Student: The target is a Sphingomonas protein annotated as "Integron", and its site consists mostly of loops. The binder is a helical minibinder of 71 residues.

Target sequence: MRSILLATFLLAGCNFATVESNVQTPDAQETPEALAPSARGVRVGEGGPGFAACQSQARVDGPQAGAGAVPMLDAPFDGAAMVVALPQGAALRVCTRTIDQRWLGVVVPREGVDCGVDARLDRPRTYAGPCASGWIAANAVRLTG

Starting binder: DEEIEKEVRKIIIEILKEIVKEEAKEKGEYEYFKAIGSPELEMYYVREAYEKYYDFFKALQRFLYNYIANQ

Structure prediction before any mutation:
């Protein structure tokens, strides 16, 4: 079913004039970025209409990360791009978790901004509010409420 | 109920691992070995597949929870 799209990739690669000009500037390592995750939005409203869109409050409290700031990533994977580094003690709203419980999808509150995470949603959806959102290792977070 | 939730997650993760293996096999030997070559990469693909079929798996999780809870 999904395999048909792979054959199309090979044909698209035959636009070699454009490809050649782009290939000649890889200054960075050609890393196994093909293994890196794509960005993943944070889902909100998973508790249903009886609960806030992001149910839990938390703080960064990461003995795993040591004394430094803890990365919030754009996908729940160690190799994902960093959205922001969060200081110890930073307040968070926890909205979702990965199925293996290793990653929390969070929204970072910002003073004076309604992030929309207290709203009750009739169905789950991807966070599209004004506050930063992303994925943080569960072992770097302490739930507070 | 926490034990029920944990059991349901185990079941869902095992289903997702099989999906990841089958999809990787369709892409060829290199992608297959990449998908199963490390626990972290396997779990990345598991998480990716879960999000791709999110509504289905959330419904399946709810069904399995209720089924086990009513034993």

How should I read the comparisons?

Tutor: Every structure here is a model, and every verdict on binding is computed from the modeled interface rather than measured. Each mutant is made from, and compared with, the best design so far, called the template.

Student: Binder Tyr54, in helix 4, lies against target Arg43 and Glu46 and hydrogen-bonds to the latter. What does Y54W do?

Tutor: Predicted affinity decreases, and the mutant has no reliable pose. Tryptophan is bulkier and lacks the hydroxyl, but whether either matters here is unclear.

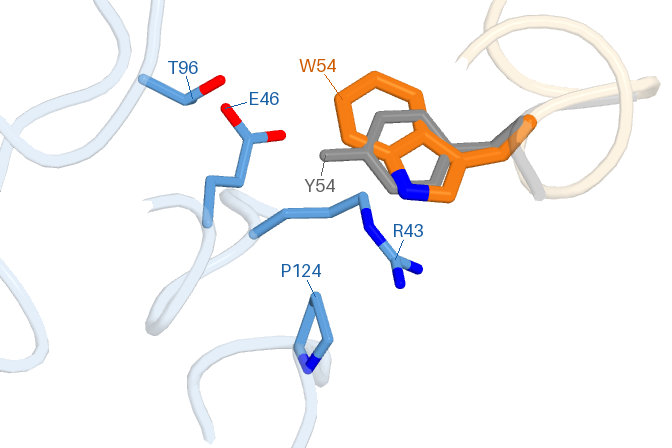
Y54W overlaid on the template pose near target Arg43 and Glu46, with the old side chain gray, the new one orange and target residues blue. Dashes in these pictures mark polar contacts in a single prediction; the discussion ignores those that don't recur across predictions.

Student: In helix 3, Tyr44 touches target Pro37 and Phe77 and hydrogen-bonds to the Ser38 backbone. Binder Arg47 meets target Pro76, Thr98 and Trp103, bonds to the Pro76 backbone and forms a salt bridge with Asp100. What about Y44V+R47W?

Tutor: This mutant underperforms in silico and cannot be placed with confidence. Valine cannot reach as far as tyrosine, and tryptophan cannot form a salt bridge, so either could be responsible.

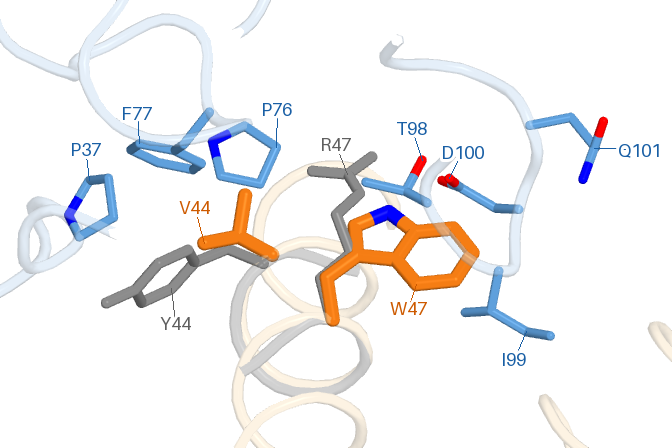
Y44V+R47W overlaid near target Pro37, Pro76, Phe77 and Asp100.

Student: And R47W+Y50A, which also changes a helix 3 tyrosine resting on target Ile99?

Tutor: The pair is expected to reduce affinity. Again the pose is uncertain. Alanine may leave Ile99 less covered, but its effect cannot be separated from the tryptophan's.

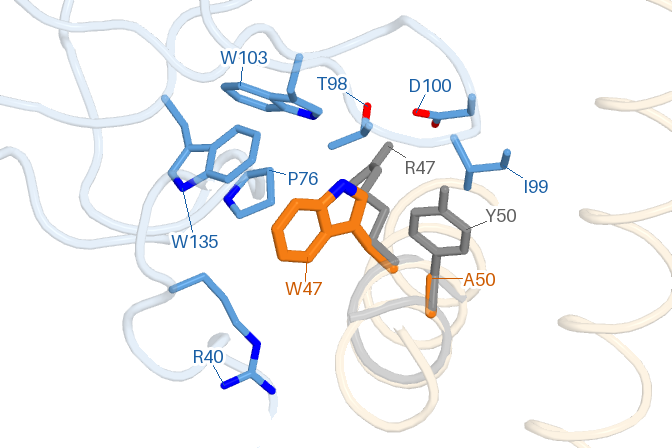
R47W+Y50A overlaid near target Thr98, Ile99 and Asp100.

Student: Ile13, in helix 1, sits against target Ile99 and Asp100. How does I13V fare?

Tutor: Predicted affinity decreases. There is no dependable pose to inspect, though valine is one carbon smaller and may fall short of Ile99.

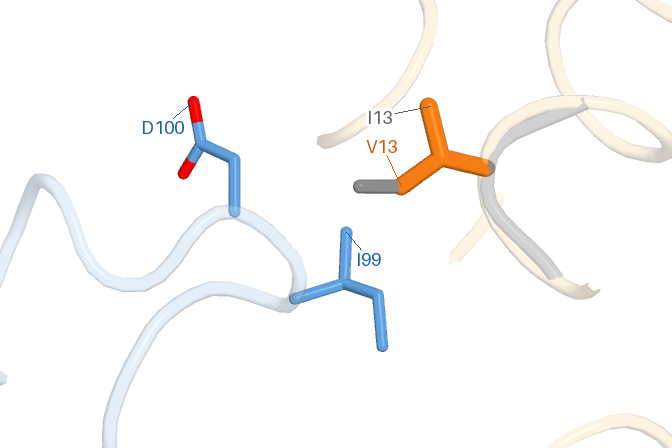
I13V overlaid beside target Ile99 and Asp100.

Student: Glu40, in helix 3, forms a salt bridge with target Arg102 but lies near the similarly charged Asp78. What happens with E40Y?

Tutor: It underperforms in silico, with no clear placement on the target. Removing the charge would sacrifice the attraction along with the repulsion, and the ring may fit poorly.

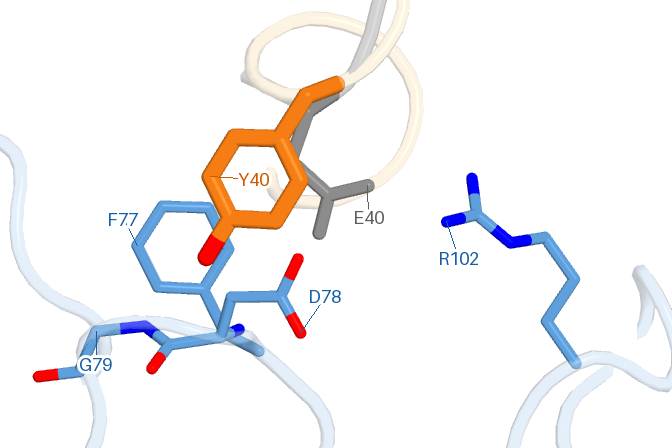
E40Y overlaid near target Phe77, Asp78 and Arg102.

Student: Glu29, in helix 2, has no stable contact with the target. What does E29L do?

Tutor: Predicted affinity increases greatly, and this mutant becomes the template. The pose shifts, yet Leu29 makes no lasting contact either, so the contacts do not explain the gain. Leucine might stabilize helix 2 or suit the nearby nonpolar stretch of target better than a charge does.

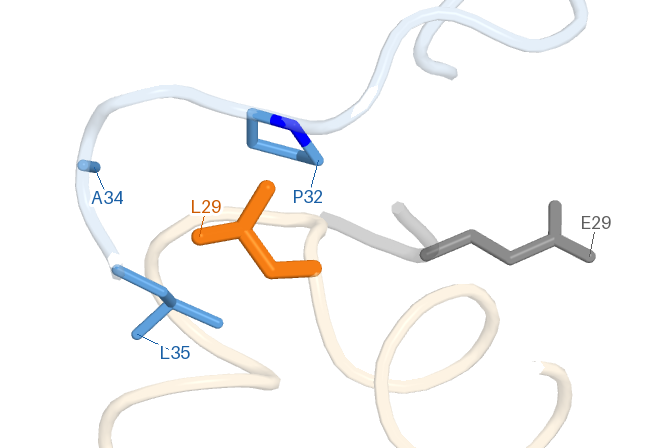
E29L with target Pro32, Ala34 and Leu35.

Student: Next door is Gly28, a loop residue with no steady partner on the target. What about G28Y?

Tutor: That mutation is expected to reduce affinity. The binder moves, and the tyrosine finds no consistent contact. The loop may need glycine's backbone freedom.

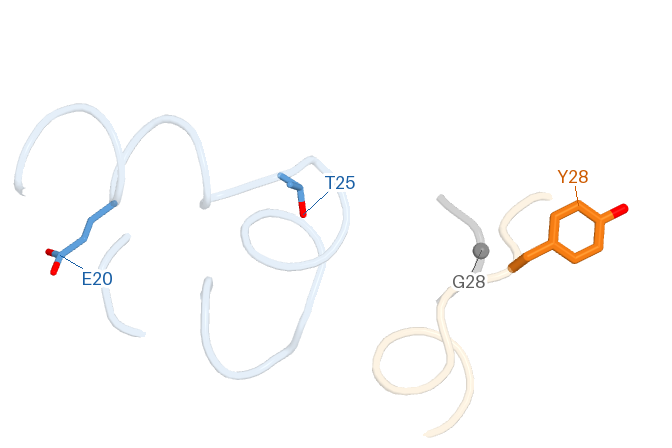
G28Y with target Glu20 and Thr25.

Student: Y44R replaces only the ring that meets target Pro37, Ser38 and Phe77. How does it compare?

Tutor: It underperforms by a wide margin in silico, and no trustworthy pose emerges. Proline and phenylalanine offer good surfaces for an aromatic ring, and a flexible, charged arginine probably cannot reproduce that packing together with the backbone hydrogen bond.

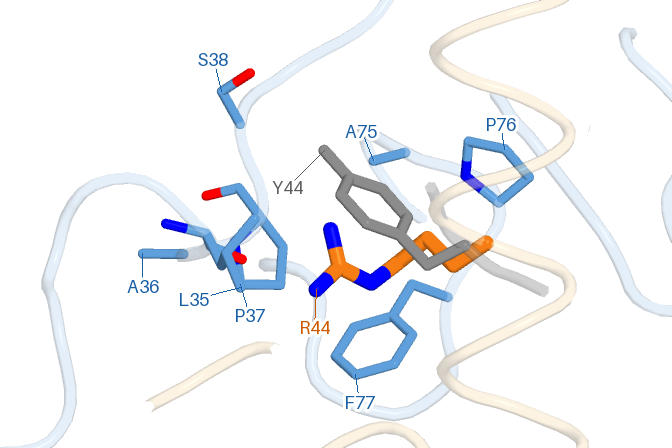
Y44R overlaid near target Pro37, Ser38 and Phe77.

Student: Binder Tyr53, in a loop, and Phe57, in helix 4, both lack steady target contacts. What comes of Y53M+F57V?

Tutor: Predicted affinity decreases. The pose changes without either new residue engaging the target. Perhaps one or both rings support the binder's own fold, but the contacts leave this open.

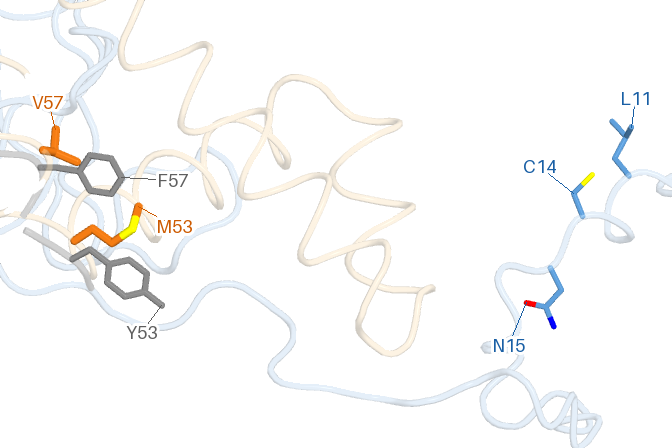
Y53M+F57V with target Leu11, Cys14 and Asn15.

Student: Y54F removes the hydroxyl that bonds to target Glu46. What follows?

Tutor: Predicted affinity is about unchanged, so the template stays. Phe54 still lies against target Arg43 and Glu46, and a shifted pose brings binder Tyr32 onto target Leu35. The hydrogen bond appears dispensable.

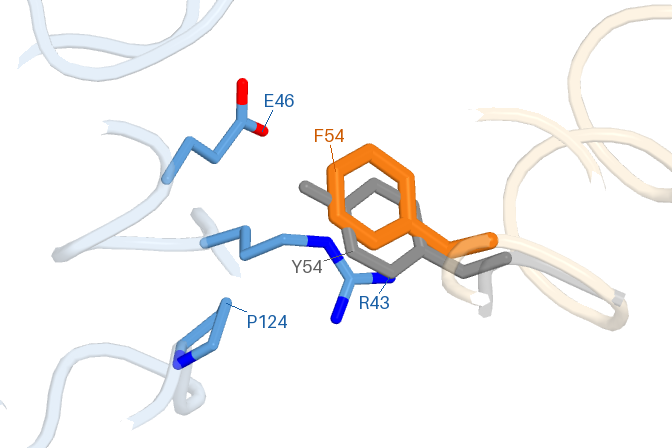
Y54F with target Arg43, Glu46 and Pro124.

Student: Binder Arg47 still touches target Pro76, Thr98 and Trp103 and pairs with Asp100, while also sitting near the positive Arg102. What does R47Q do?

Tutor: It far outperforms the template in silico and is carried forward. Gln47 rests on target Thr98 and hydrogen-bonds to the Ile99 backbone. As the pose adjusts, binder Leu41 reaches target Pro37, and target Arg40 gains a hydrogen bond from binder Tyr44 and packing from binder Glu48. The salt bridge from binder Glu51 to target Arg43 goes, as does the one to Asp100. A smaller, neutral amide plausibly relieves repulsion from Arg102 and lets helix 3 settle better.

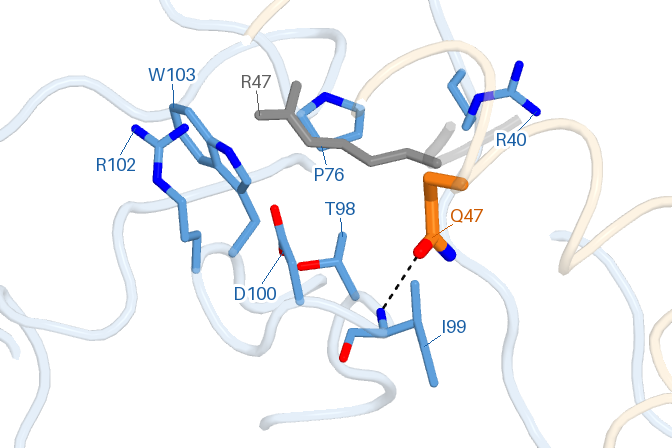
R47Q with target Thr98, Ile99, Asp100 and Arg102.

Student: Ile15, in helix 1, makes no regular target contact. And I15L?

Tutor: The two perform alike in silico, and Ile15 stays. Leucine also lacks a partner, which fits a mild swap outside the interface. The pose shifts and binder Tyr44 loses its bond to target Arg40, at no evident cost.

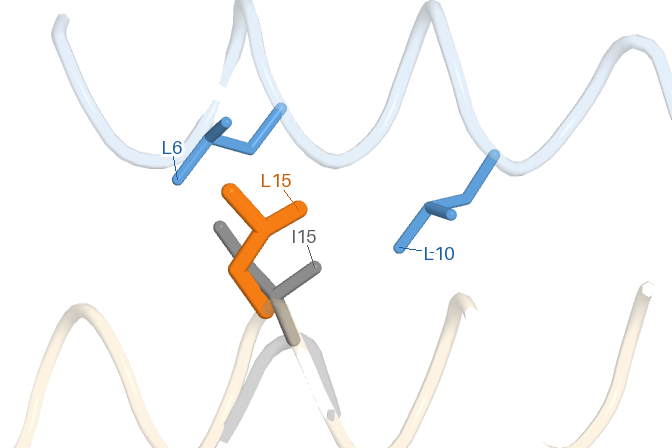
I15L with target Leu6 and Leu10.

Student: L29P+Q47I changes the leucine, still without a steady contact, and the glutamine that meets target Thr98 and Ile99. What is the result?

Tutor: Predicted affinity decreases sharply. Ile47 touches target Pro76 and Thr98, but its side chain cannot hydrogen-bond. In the altered pose, binder Lys34 meets target Leu35, while binder Leu41 and Glu51 leave target Pro37 and Arg43. Proline may also distort helix 2, so the blame cannot be assigned to one mutation.

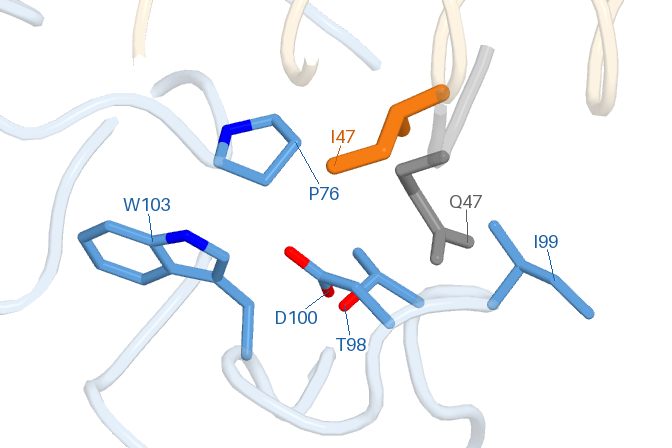
Q47I with target Pro76, Thr98 and Ile99.

Student: What about K52R, at a helix 3 position with no persistent target contact?

Tutor: It is expected to leave affinity much the same and is not kept. Arginine preserves the charge and finds no partner either. The binder shifts, again losing the bond from its Tyr44 to target Arg40.

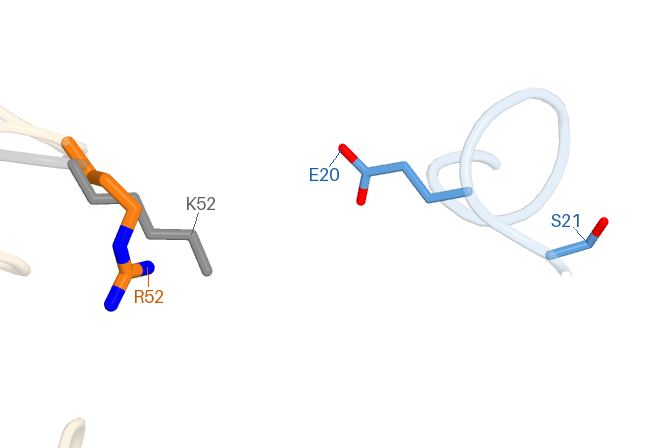
K52R with target Glu20 and Ser21.

Student: Tyr32, in helix 2, now touches target Leu35, and binder Tyr54 touches target Arg43, Glu46 and Pro124. How does Y32Q+Y54W do?

Tutor: Together they are expected to enhance affinity, and both enter the template. Gln32 only grazes Leu35, while Trp54 lies against Glu46 and Pro124. Binder Leu29 now reaches target Ala34, and binder Phe33 and Tyr45 close on Leu35, although binder Ile12 leaves target Ile99. Removing the ring at 32 may make room for its neighbors. Y54W alone underperforms on the starting design, but the background differs, so neither mutation earns sole credit.

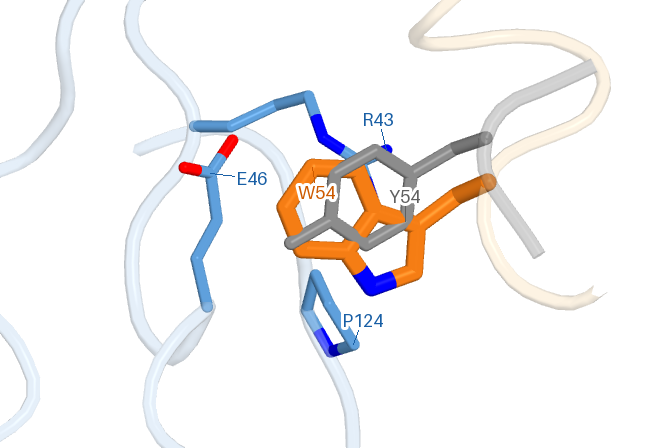
Y54W with target Arg43, Glu46 and Pro124.

Student: With Phe33 of helix 2 resting on target Leu35, what does F33M do?

Tutor: Predicted affinity holds roughly steady, and Phe33 remains. Methionine covers the same leucine, suggesting that nonpolar bulk is enough here.

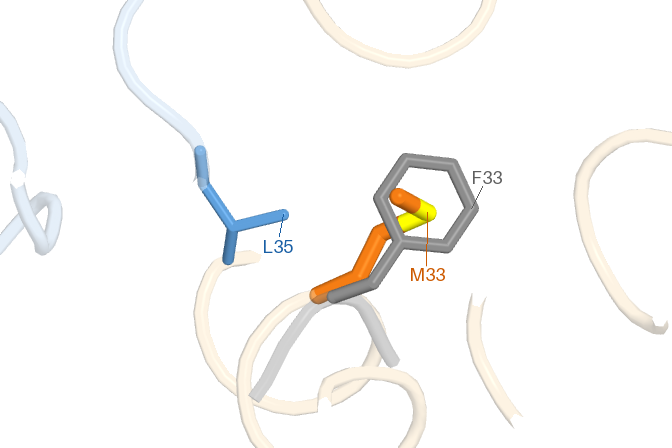
F33M beside target Leu35.

Student: Binder Glu40 now lies against target Phe77, still close to Asp78. What about E40L?

Tutor: It underperforms in silico. Leu40 only brushes target Phe77, Asp78 and Arg102. Its branched shape may cost more in fit than removing the repulsion returns.

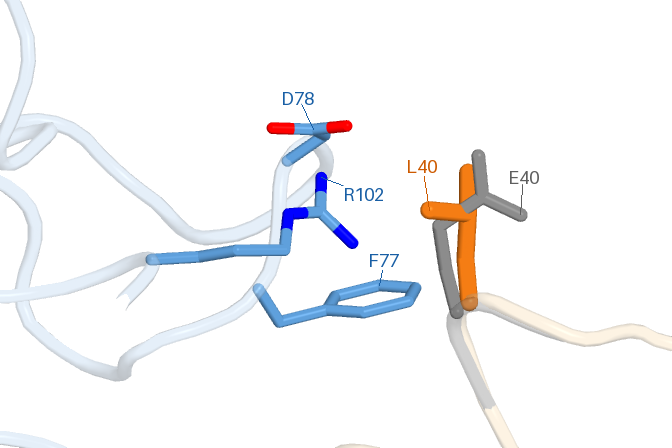
E40L with target Phe77, Asp78 and Arg102.

Student: W54F puts a smaller ring where tryptophan meets target Glu46 and Pro124. How does that compare?

Tutor: It comes out about level in silico, so Trp54 stays. Phenylalanine keeps both contacts, and a single ring seems sufficient.

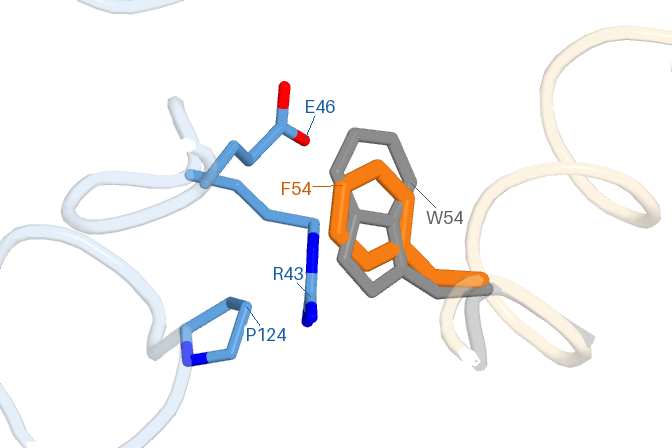
W54F with target Arg43, Glu46 and Pro124.

Student: And E40M, replacing that glutamate beside target Phe77 and Asp78?

Tutor: Little change in affinity is expected, and Glu40 is retained. Met40 lies against Asp78 with no charge conflict but gives up Phe77. Since tyrosine and leucine both underperform, a slender, flexible side chain may matter more here than charge.

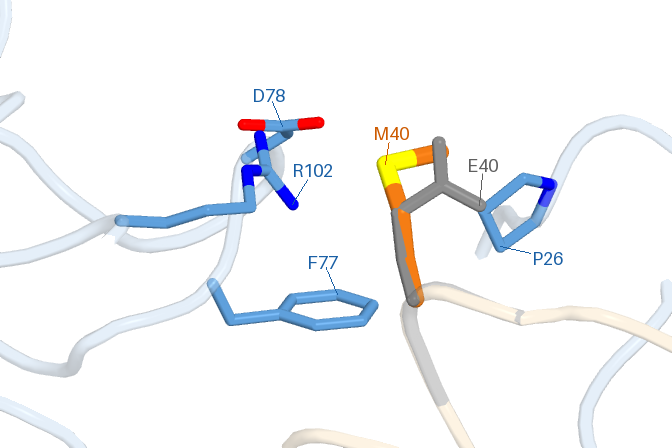
E40M with target Phe77, Asp78 and Arg102.

Student: Which design ranks highest overall?

Tutor: The one carrying E29L+Y32Q+R47Q+Y54W. It far outperforms the start in silico, and its interface is modeled with confidence.

Its sequence: DEEIEKEVRKIIIEILKEIVKEEAKEKGLYEQFKAIGSPELEMYYVQEAYEKYWDFFKALQRFLYNYIANQ

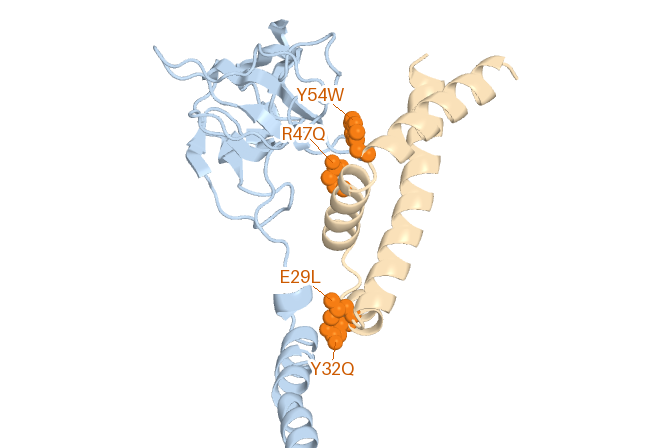
The whole final complex, with the target pale blue, the binder pale orange and side chains that differ from the start as orange spheres.

Student: So what does this target want from a binder?

Tutor: The predictions favor an interface centered on helix 3. Binder Tyr44 supplies an aromatic ring for target Pro37, Pro76 and Phe77 and a hydrogen bond to the Ser38 backbone, with binder Leu41 packing alongside. At 47 they favor neutral, polar glutamine, which bonds to the target's Ile99 backbone. Binder Glu48 pairs with target Arg40, and binder Arg9, Ile13 and Tyr50 surround target Ile99.

Toward the edges, they favor nonpolar side chains at binder 29 and 33, which join Tyr45 around target Ala34 and Leu35. Binder 54 suits an aromatic ring against target Glu46 and Pro124, and binder 40 takes glutamate or methionine.

They disfavor arginine at 44, valine at 13, leucine or tyrosine at 40, and tyrosine in place of Gly28. Proline at 29, large hydrophobic residues at 47 and removal of the rings at 50, 53 and 57 also look risky, though that evidence comes only from paired mutations.